The target is a bacterial DUF433 domain-containing protein, or possibly one domain of it: MSTKVAHPYITSKEDIGGGKPVIVGTRTRVANIVAYYRLGFSPEELAREFPHLTLSQIHDALSYYYEHQRDIDKEIDENSEENIKKLIQK

The starting binder is a nanobody (VHH): EVQLLESGGGLVQPGGSLRLSCAASGFTITDGSMYWVRQAPGKGPEWVSTIAGGGGNTYYADSVKGRFTISRDNSKNTLYLQMNSLRAEDTAVYYCAKTYKSDDGFLNPYRGQGTLVTVSS

Predicted complex (target, then binder):
């Protein structure tokens, strides 16, 4: 089967990020980028926070988000409590 | 327990000043970057300012440069936002925020409950 990939920089492989959407070649989840975006960060400010990513990768993650908002927002919400636990464990 | 507790909001006239505080507990504010973000009624959130962990480099949104100053007092584990020359457009709920990086590179922002700033003549 041959199909064009709508998001060339996004992948959801089972053994990377628990099968969640990530930037190809990295362990950076789309949800992680979007969590900053939802705080009001522009793509250029996101590039500062994720210096290993290009603007093309960041824009592709945001494009993916607008097509999958419910799933990504749910992922962010589900990870909120886990992140609080990790702050405490420091 | 981890807490971020914003305070210092209120009603102020245009051109006035306010200083917001964010008391942090359960973690050390110098461990990573701390942020101020705001959300005006009926609008999306807007990043305002960052202070980096360690050396404390500061960054500002263009809309607040020259008027707002982010700072911290490490002995009190407290983040501040000094807001001068306030404008009606600065009316918003202001939140301090901390992001956290997991082992797999996941970051998720944690923010306080916010403090309301109203700039009205």
């Amino acid at each position: 089967m041959s199909t064009k990939v709508a998001h060339p920089y996004i992948t959801s492989k089972e053994d990377i990020g628990g099968g969640k959407p990530v930037i190809v070649g990295t362990r950076t989840r789309v949800a992680n980028i979007v969590a900053y975006y939802r705080l009001g960060f522009s793509p250029e400010e996101l590039a500062r926070e994720f210096p290993h990513l290009t603007l093309s990768q960041i824009h592709d993650a945001l494009s993916y988000y607008y097509e999958h908002q419910r799933d990504i927002d749910k992922e962010i919400d589900e990870n909120s409590e886990e992140n609080i636990k990790k702050l405490i464990q420091k | 327990e981890v807490q971020l507790l914003e305070s210092g909001g209120g009603l102020v006239q245009p051109g006035g000043s306010l200083r917001l505080s964010c008391a942090a507990s359960g973690f050390t504010i110098t461990d990573g970057s701390m942020y101020w973000v705001r959300q005006a009624p009926g609008k999306g959130p807007e990043w305002v300012s960052t202070i980096a962990g360690g050396g404390g480099n500061t960054y500002y949104a263009d809309s607040v440069k020259g008027r707002f100053t982010i700072s911290r007092d490490n002995s009190k584990n407290t983040l501040y936002l000094q807001m001068n020359s306030l404008r009606a457009e600065d009316t918003a709920v202001y939140y301090c925020a901390k992001t956290y990086k997991s082992d797999d590179g996941f970051l998720n922002p944690y923010r306080g409950q916010g403090t309301l700033v109203t700039v009205s003549s």

The site is mostly helical. Target residues Ala35, Tyr36 and Leu39, with loop residues Phe41 and Phe50, offer nonpolar surface, while Arg29, Asn32, Glu45, Arg48 and Glu49 supply polar and charged groups. Ile76, Asn79, Ile84 and Ile88 contribute from near the target's C terminus. Numbering runs sequentially along each chain, without an antibody scheme.

All structures and outcomes here come from prediction rather than experiment. Each variant is built on the incumbent, the best design so far, and compared with it.

## Variant 1

The calculation favors p.Ser102Ile/p.Asn108Tyr, both in CDR3, over the starting design. The start has no reliable placement on the target, but now Ile102 rests against target Asn79 and Asn83, and Tyr108 against target Ile76 and Ser80. Larger, less polar side chains plausibly offer more surface to bury, although neither mutation can be credited separately. This variant becomes the incumbent.

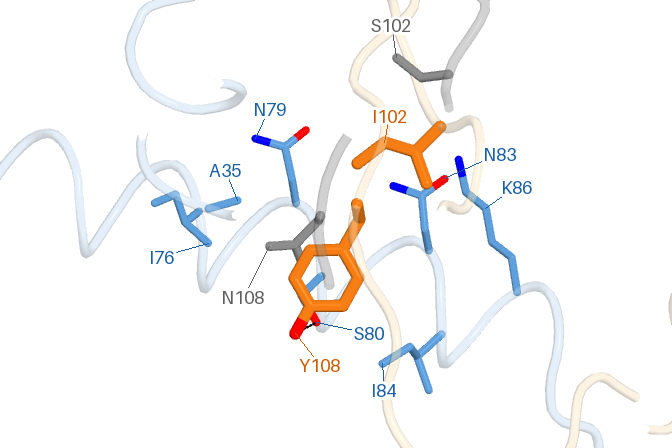
The p.Ser102Ile/p.Asn108Tyr mutations, with old side chains gray, new ones orange, and target residues, including Ile76, Asn79, Ser80 and Asn83, blue. Here and below, any dashes link polar atoms that lie close in one sampled model; a bond that most other predictions lack is treated as absent in the text.

## Variant 2

The CDR3 pair p.Leu107His/p.Tyr108Asn is strongly disfavored. In the incumbent, the Leu107 backbone hydrogen-bonds to target Asn32, and Tyr108 lies against target Ile76 and Ser80. The variant cannot be placed with confidence. Giving up the tyrosine's packing is a possible cause, but the histidine may also contribute.

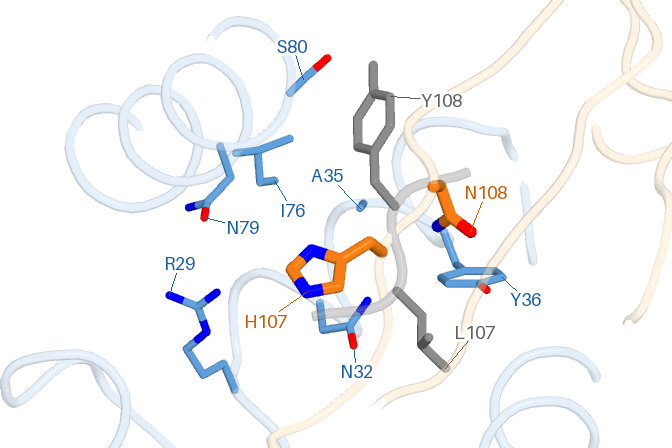
The p.Leu107His/p.Tyr108Asn variant laid onto the incumbent's pose, near target Asn32, Tyr36, Ile76 and Ser80.

## Variant 3

With p.Tyr108Ile, the calculation shows no clear preference. The isoleucine meets target Asn79, Ser80 and Asn83, where tyrosine meets Ile76 and Ser80. Elsewhere, gains such as a hydrogen bond from binder Tyr35 to target Tyr36 accompany losses such as binder Pro109's packing on that ring. A branched hydrophobic side chain seems an adequate substitute here, but the incumbent keeps Tyr108.

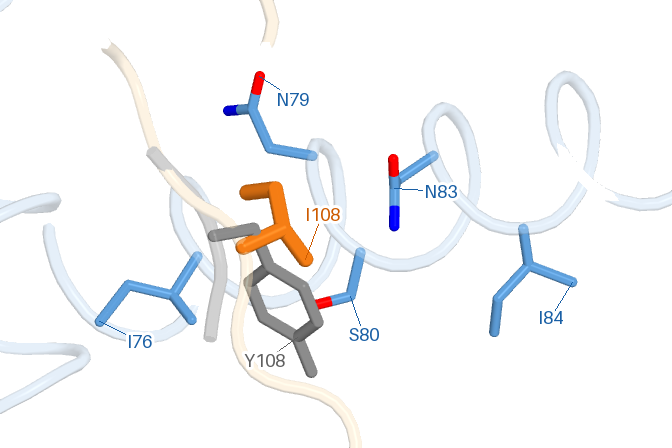
The p.Tyr108Ile mutation beside target Ile76, Asn79, Ser80 and Asn83.

## Variant 4

At the base of CDR3, p.Thr99Arg is favored by the calculation. Threonine only packs against target Tyr36, whereas arginine keeps that contact and forms a salt bridge with target Glu49. Its length and positive charge probably suit it to reaching past the ring to the carboxylate.

Further along the loop, binder Asp103 gains a salt bridge with target Arg29, and binder Gly105 a backbone-to-backbone hydrogen bond with the same residue. The binder's Leu107 backbone also bonds to target Tyr36. Arg99 is carried forward.

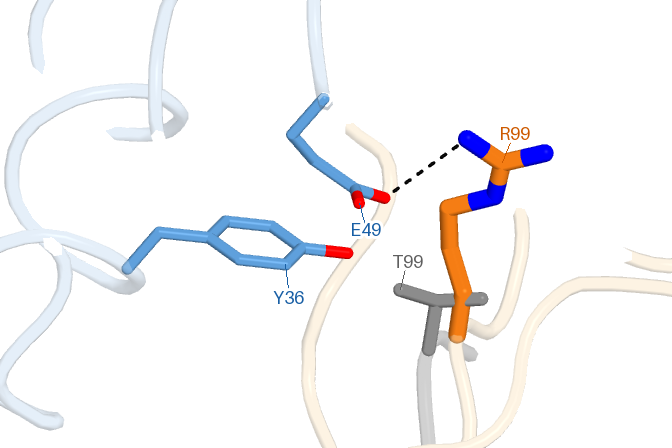
The p.Thr99Arg mutation with target Tyr36 and Glu49.

## Variant 5

The CDR3 mutation p.Pro109Phe comes out roughly neutral. Either ring sits against target Ala35, Tyr36 and Leu39, so this nonpolar patch appears to accept both. The binder's framework picks up contacts with target Leu39 and Gly40, but binder Tyr35 releases target Glu49 and binder Tyr59 leaves target Arg48. These changes may cancel, and Pro109 stays.

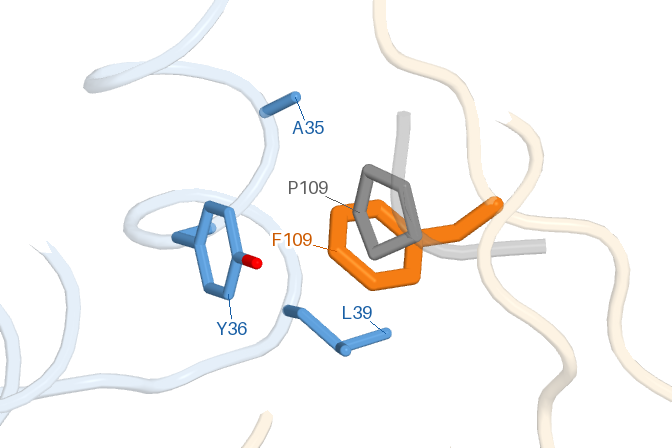
The p.Pro109Phe mutation with target Ala35, Tyr36 and Leu39.

## Variant 6

For p.Ile102Met/p.Tyr108Lys, the result is a design that the calculation heavily disfavors. The incumbent's Ile102 touches target Asn79 and Ile84, and its Tyr108 touches target Ser80 and Ile84. No dependable pose survives the exchange. Lysine's charge may be ill suited to packing beside an isoleucine, though the methionine's effect cannot be separated out.

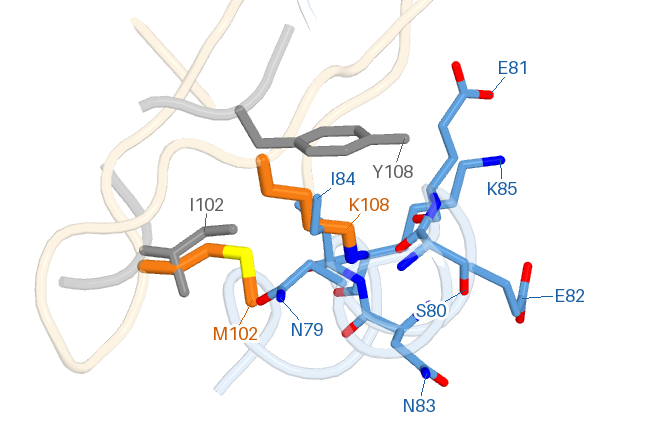
The p.Ile102Met/p.Tyr108Lys variant superimposed on the incumbent's pose, near target Asn79, Ser80 and Ile84.

## Variant 7

Changing CDR3 by p.Arg99Ser/p.Phe106Lys/p.Tyr108Ile is disfavored by a wide margin. The binder gives up the arginine that pairs with target Glu49 and the phenylalanine that covers target Arg29, Ala31 and Asn32, and its placement becomes uncertain. Since Ile108 is tolerated in variant 3, suspicion falls more on the other two mutations.

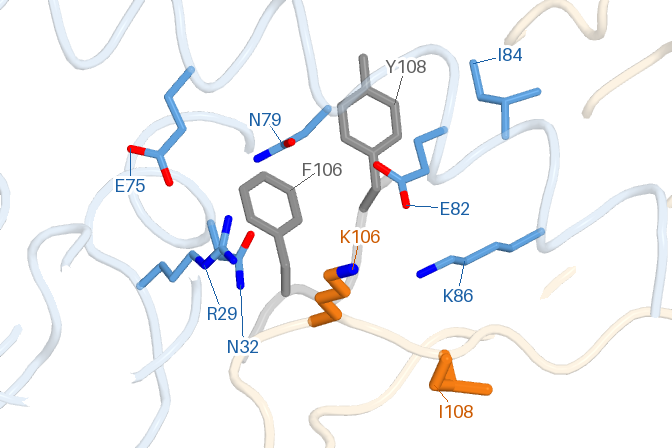
The p.Phe106Lys/p.Tyr108Ile mutations with target Arg29, Asn32, Asn79 and Ile84.

## Variant 8

On its own, p.Tyr108Glu is strongly disfavored. A carboxylate replaces the ring that lies on target Ser80 and Ile84, and no convincing complex is predicted. Together with the isoleucine and lysine variants, this suggests that binder position 108 needs uncharged bulk, perhaps because stripping water from a charge is costly.

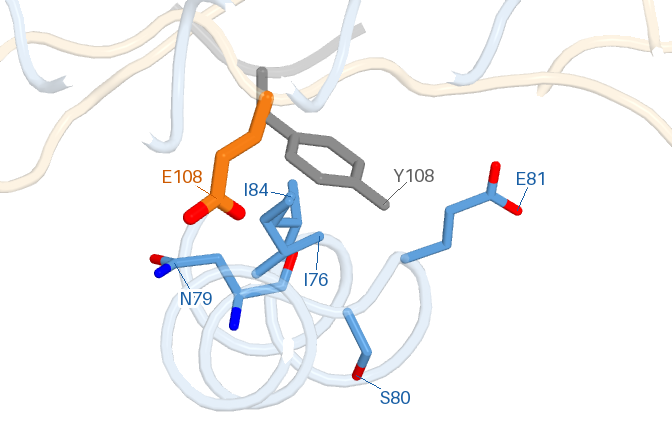
The p.Tyr108Glu variant laid onto the incumbent's pose, beside target Ser80, Glu81 and Ile84.

## Variant 9

The calculation sharply disfavors p.Asp104Trp/p.Leu107His. In the incumbent's CDR3, Asp104 forms a salt bridge with target Arg27, and the Leu107 backbone hydrogen-bonds to target Asn32 and Tyr36. The variant lacks a reliable pose. Tryptophan cannot make the salt bridge, and histidine might disturb the loop, but His107 again arrives with another mutation, leaving the cause unresolved.

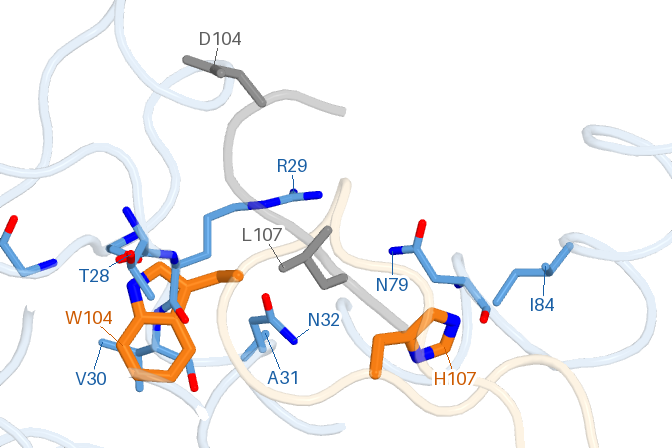
The p.Asp104Trp/p.Leu107His variant overlaid on the incumbent's pose, near target Arg29, Ala31 and Asn32.

## Variant 10

The single mutation p.Arg99Tyr is heavily disfavored. Arginine's packing on target Tyr36 and salt bridge with target Glu49 give way to an uncertain placement. Lost charge is probably only part of the reason, since designs with Thr99 hold a pose. A broad, rigid ring may also fit poorly where a flexible arginine can bend.

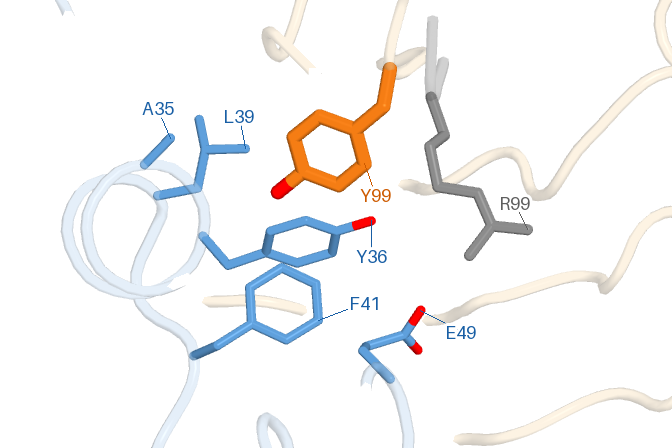
The p.Arg99Tyr mutation among target Tyr36, Leu39, Phe41 and Glu49.

## Variant 11

Introducing p.Asp104Lys/p.Leu107Ile leaves the prediction about level. Lys104 finds no lasting partner in place of target Arg27, while the Ile107 backbone keeps the bond to target Asn32 but not Tyr36. Binder Asp103 and Gly105 also lose their links to target Arg29. The contacts do not explain why these losses cost so little, though they hint that the links to both arginines are dispensable. The incumbent stands.

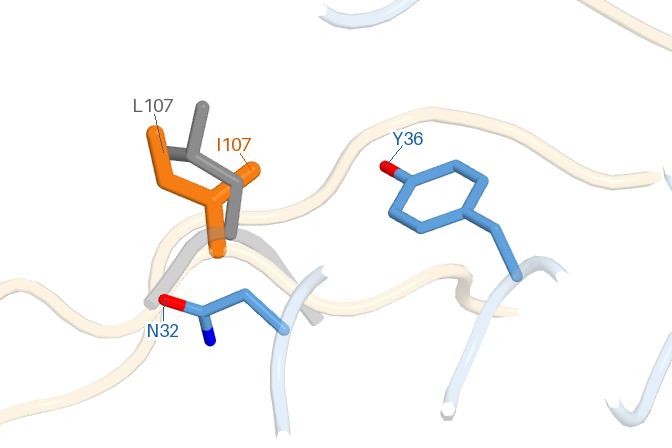
The p.Leu107Ile mutation with target Asn32 and Tyr36.

## Variant 12

The CDR3 combination p.Lys101Glu/p.Phe106Gly/p.Leu107Pro is strongly favored by the calculation. Binder position 101 makes no persistent target contact before or after. Gly106 only grazes target Asn32, where phenylalanine covers Arg29, Ala31 and Asn32. Pro107 retains the backbone bond to target Asn32, drops the one to Tyr36, and packs against target Phe50.

Nearby, the binder's Gly105 backbone gains a hydrogen bond to target Asn32 and its Tyr108 reaches target Ala35, while its Asp103 loses the salt bridge to target Arg29. Glycine permits unusual backbone angles and proline restricts them, so together they may set a better-fitting turn, although this variant alone cannot apportion credit. All three mutations enter the incumbent.

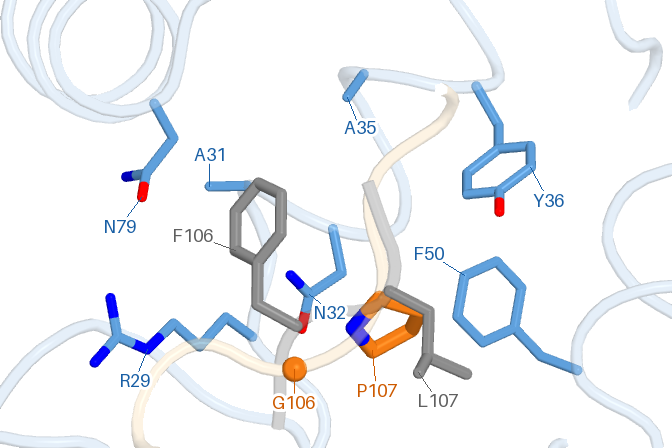
The p.Phe106Gly/p.Leu107Pro mutations with target Arg29, Asn32, Tyr36 and Phe50.

## Variant 13

Spanning CDR1, CDR2 and CDR3, p.Tyr35Arg/p.Tyr59Arg/p.Tyr110Trp is greatly disfavored. Binder Tyr35 hydrogen-bonds to target Tyr36 and Glu49 and lies against both, as well as Phe41. Binder Tyr59 leans on target Arg48, and binder Tyr110 on target Ile84. With all three replaced, no trustworthy pose emerges. Lost aromatic packing and repulsion between binder Arg59 and target Arg48 are both plausible causes.

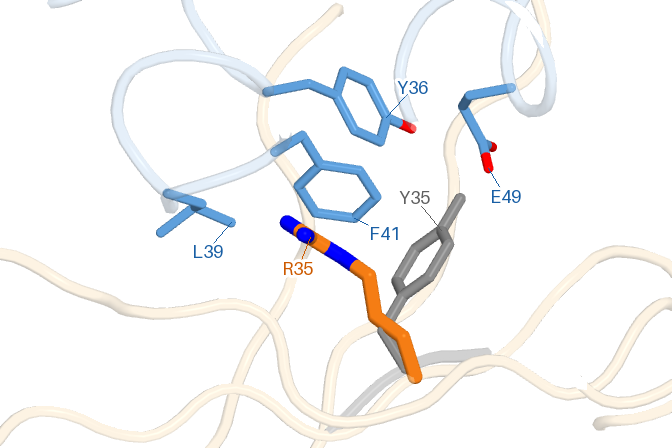
The p.Tyr35Arg mutation laid onto the incumbent's pose, near target Tyr36, Phe41 and Glu49.

## Variant 14

The reversion p.Pro107Leu is disfavored by a large margin. Leucine merely brushes target Asn32, Tyr36 and Phe50, whereas proline makes a backbone bond to Asn32 and packs against Phe50. Binder Tyr35 and Gly105 lose hydrogen bonds to target Tyr36 and Asn32, respectively, and binder Tyr110 leaves target Ile84. This isolates Pro107 as important in the loop that now carries Gly106, probably because it holds its neighbors in position.

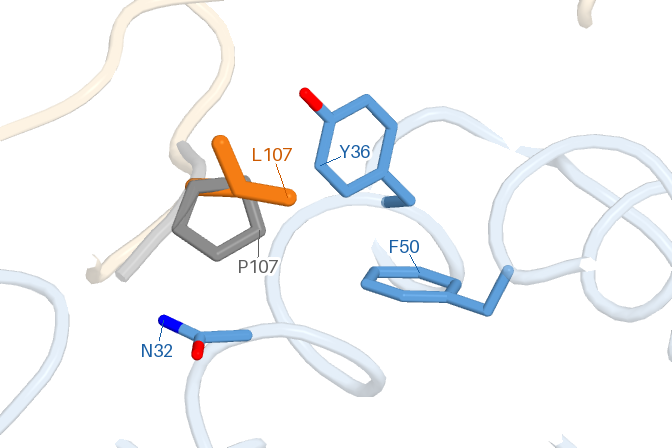
The p.Pro107Leu mutation with target Asn32, Tyr36 and Phe50.

## Variant 15

The calculation is essentially indifferent to p.Gly55Asp/p.Asp104Asn. Position 55, in CDR2, has no consistent target contact with either residue. Binder Asp104 only skims target Arg29, and Asn104 is similarly glancing against target Arg29, Asn32 and Lys86. Both positions appear peripheral, and neither mutation is kept.

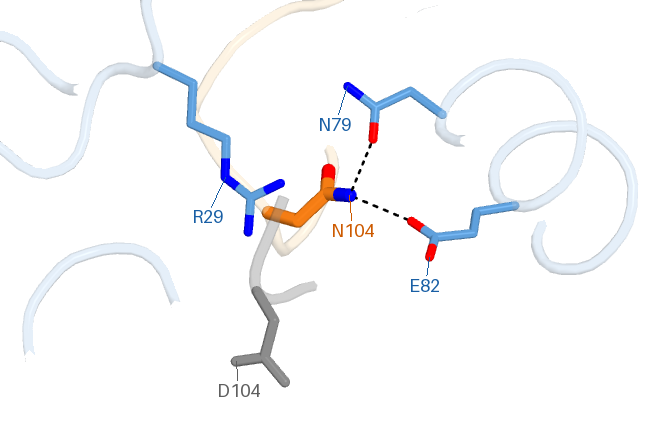
The p.Asp104Asn mutation with target Arg29, Asn79 and Glu82.

## Variant 16

Combining p.Ser33Arg/p.Tyr35Arg/p.Arg99Leu gives a strongly disfavored design. In the incumbent, Ser33 of CDR1 scarcely reaches target Glu49, Tyr35 hydrogen-bonds to it, and Arg99 engages both its carboxylate and its backbone. The variant has no secure placement. The new CDR1 arginines do not compensate for what is removed, suggesting that geometry matters here as well as charge.

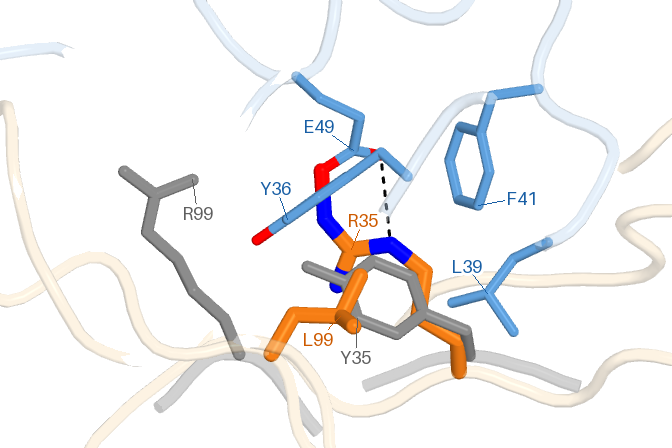
The p.Tyr35Arg/p.Arg99Leu mutations with target Tyr36, Leu39, Phe41 and Glu49.

## Variant 17

In CDR3, p.Gly105Leu/p.Pro109Glu/p.Tyr110Leu is sharply disfavored by the calculation. The incumbent's Gly105 backbone bonds to target Asn32, its Pro109 covers target Ala35, Tyr36 and Leu39, and its Tyr110 meets target Ile84. The mutated binder cannot be reliably positioned. Glutamate seems a poor match for the nonpolar patch, but either leucine could also upset the fit.

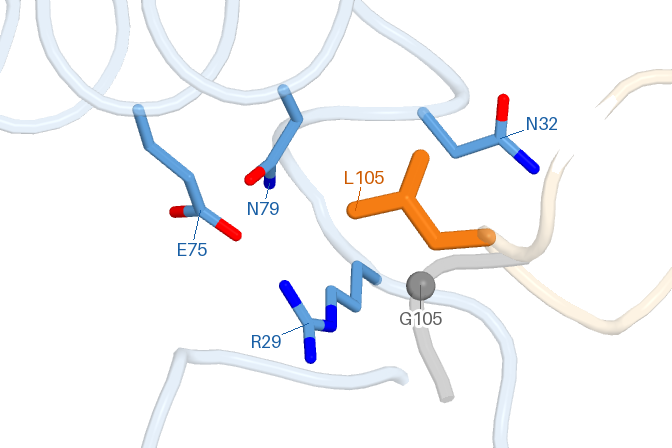
The p.Gly105Leu mutation with target Arg29, Asn32, Glu75 and Asn79.

## The resulting design

The best design overall is variant 12: EVQLLESGGGLVQPGGSLRLSCAASGFTITDGSMYWVRQAPGKGPEWVSTIAGGGGNTYYADSVKGRFTISRDNSKNTLYLQMNSLRAEDTAVYYCAKRYEIDDGGPYPYRGQGTLVTVSS

It carries p.Thr99Arg/p.Lys101Glu/p.Ser102Ile/p.Phe106Gly/p.Leu107Pro/p.Asn108Tyr. The calculation strongly favors it over the start and predicts its interface with confidence.

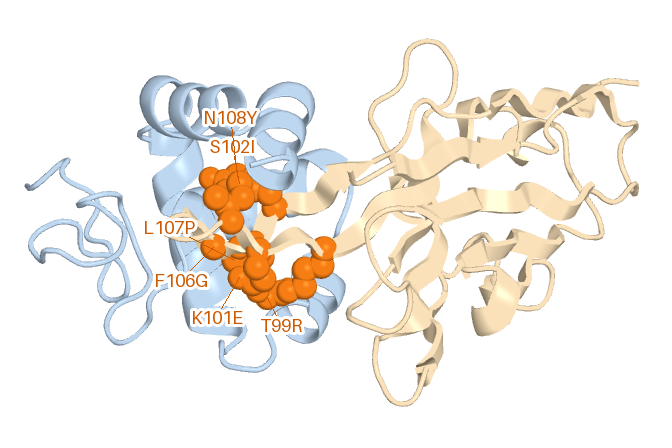
The whole final complex, with the target pale blue, the binder pale orange, and side chains that differ from the start as orange spheres.

The predictions favor a binder whose CDR3 carries much of the interface. Single mutations give the clearest support for arginine at 99, paired with target Glu49, proline at 107, against target Asn32 and Phe50, and a large uncharged residue at 108. Tyr108 finally rests on target Asn32, Ala35 and Asn79, and isoleucine does about as well in an earlier background. Binder position 109 accepts a nonpolar ring, proline or phenylalanine, over target Ala35, Tyr36 and Leu39.

The modelled interface also uses binder Tyr35, Tyr59, Gly105 and Tyr110, though these are changed only in combination. Untested framework residues add packing: Val2 on target Ile88, Pro45 on target Leu39, and Trp47 on target Phe41 and Glu45. Binder positions 55 and 104 tolerate the polar replacements tried.

The predictions argue against charge at binder position 108, tyrosine at 99, and leucine at 107 once Gly106 is present. More tentatively, they disfavor histidine at 107 and charged residues at 35 or 109, preferring uncharged rings against the target's nonpolar surface.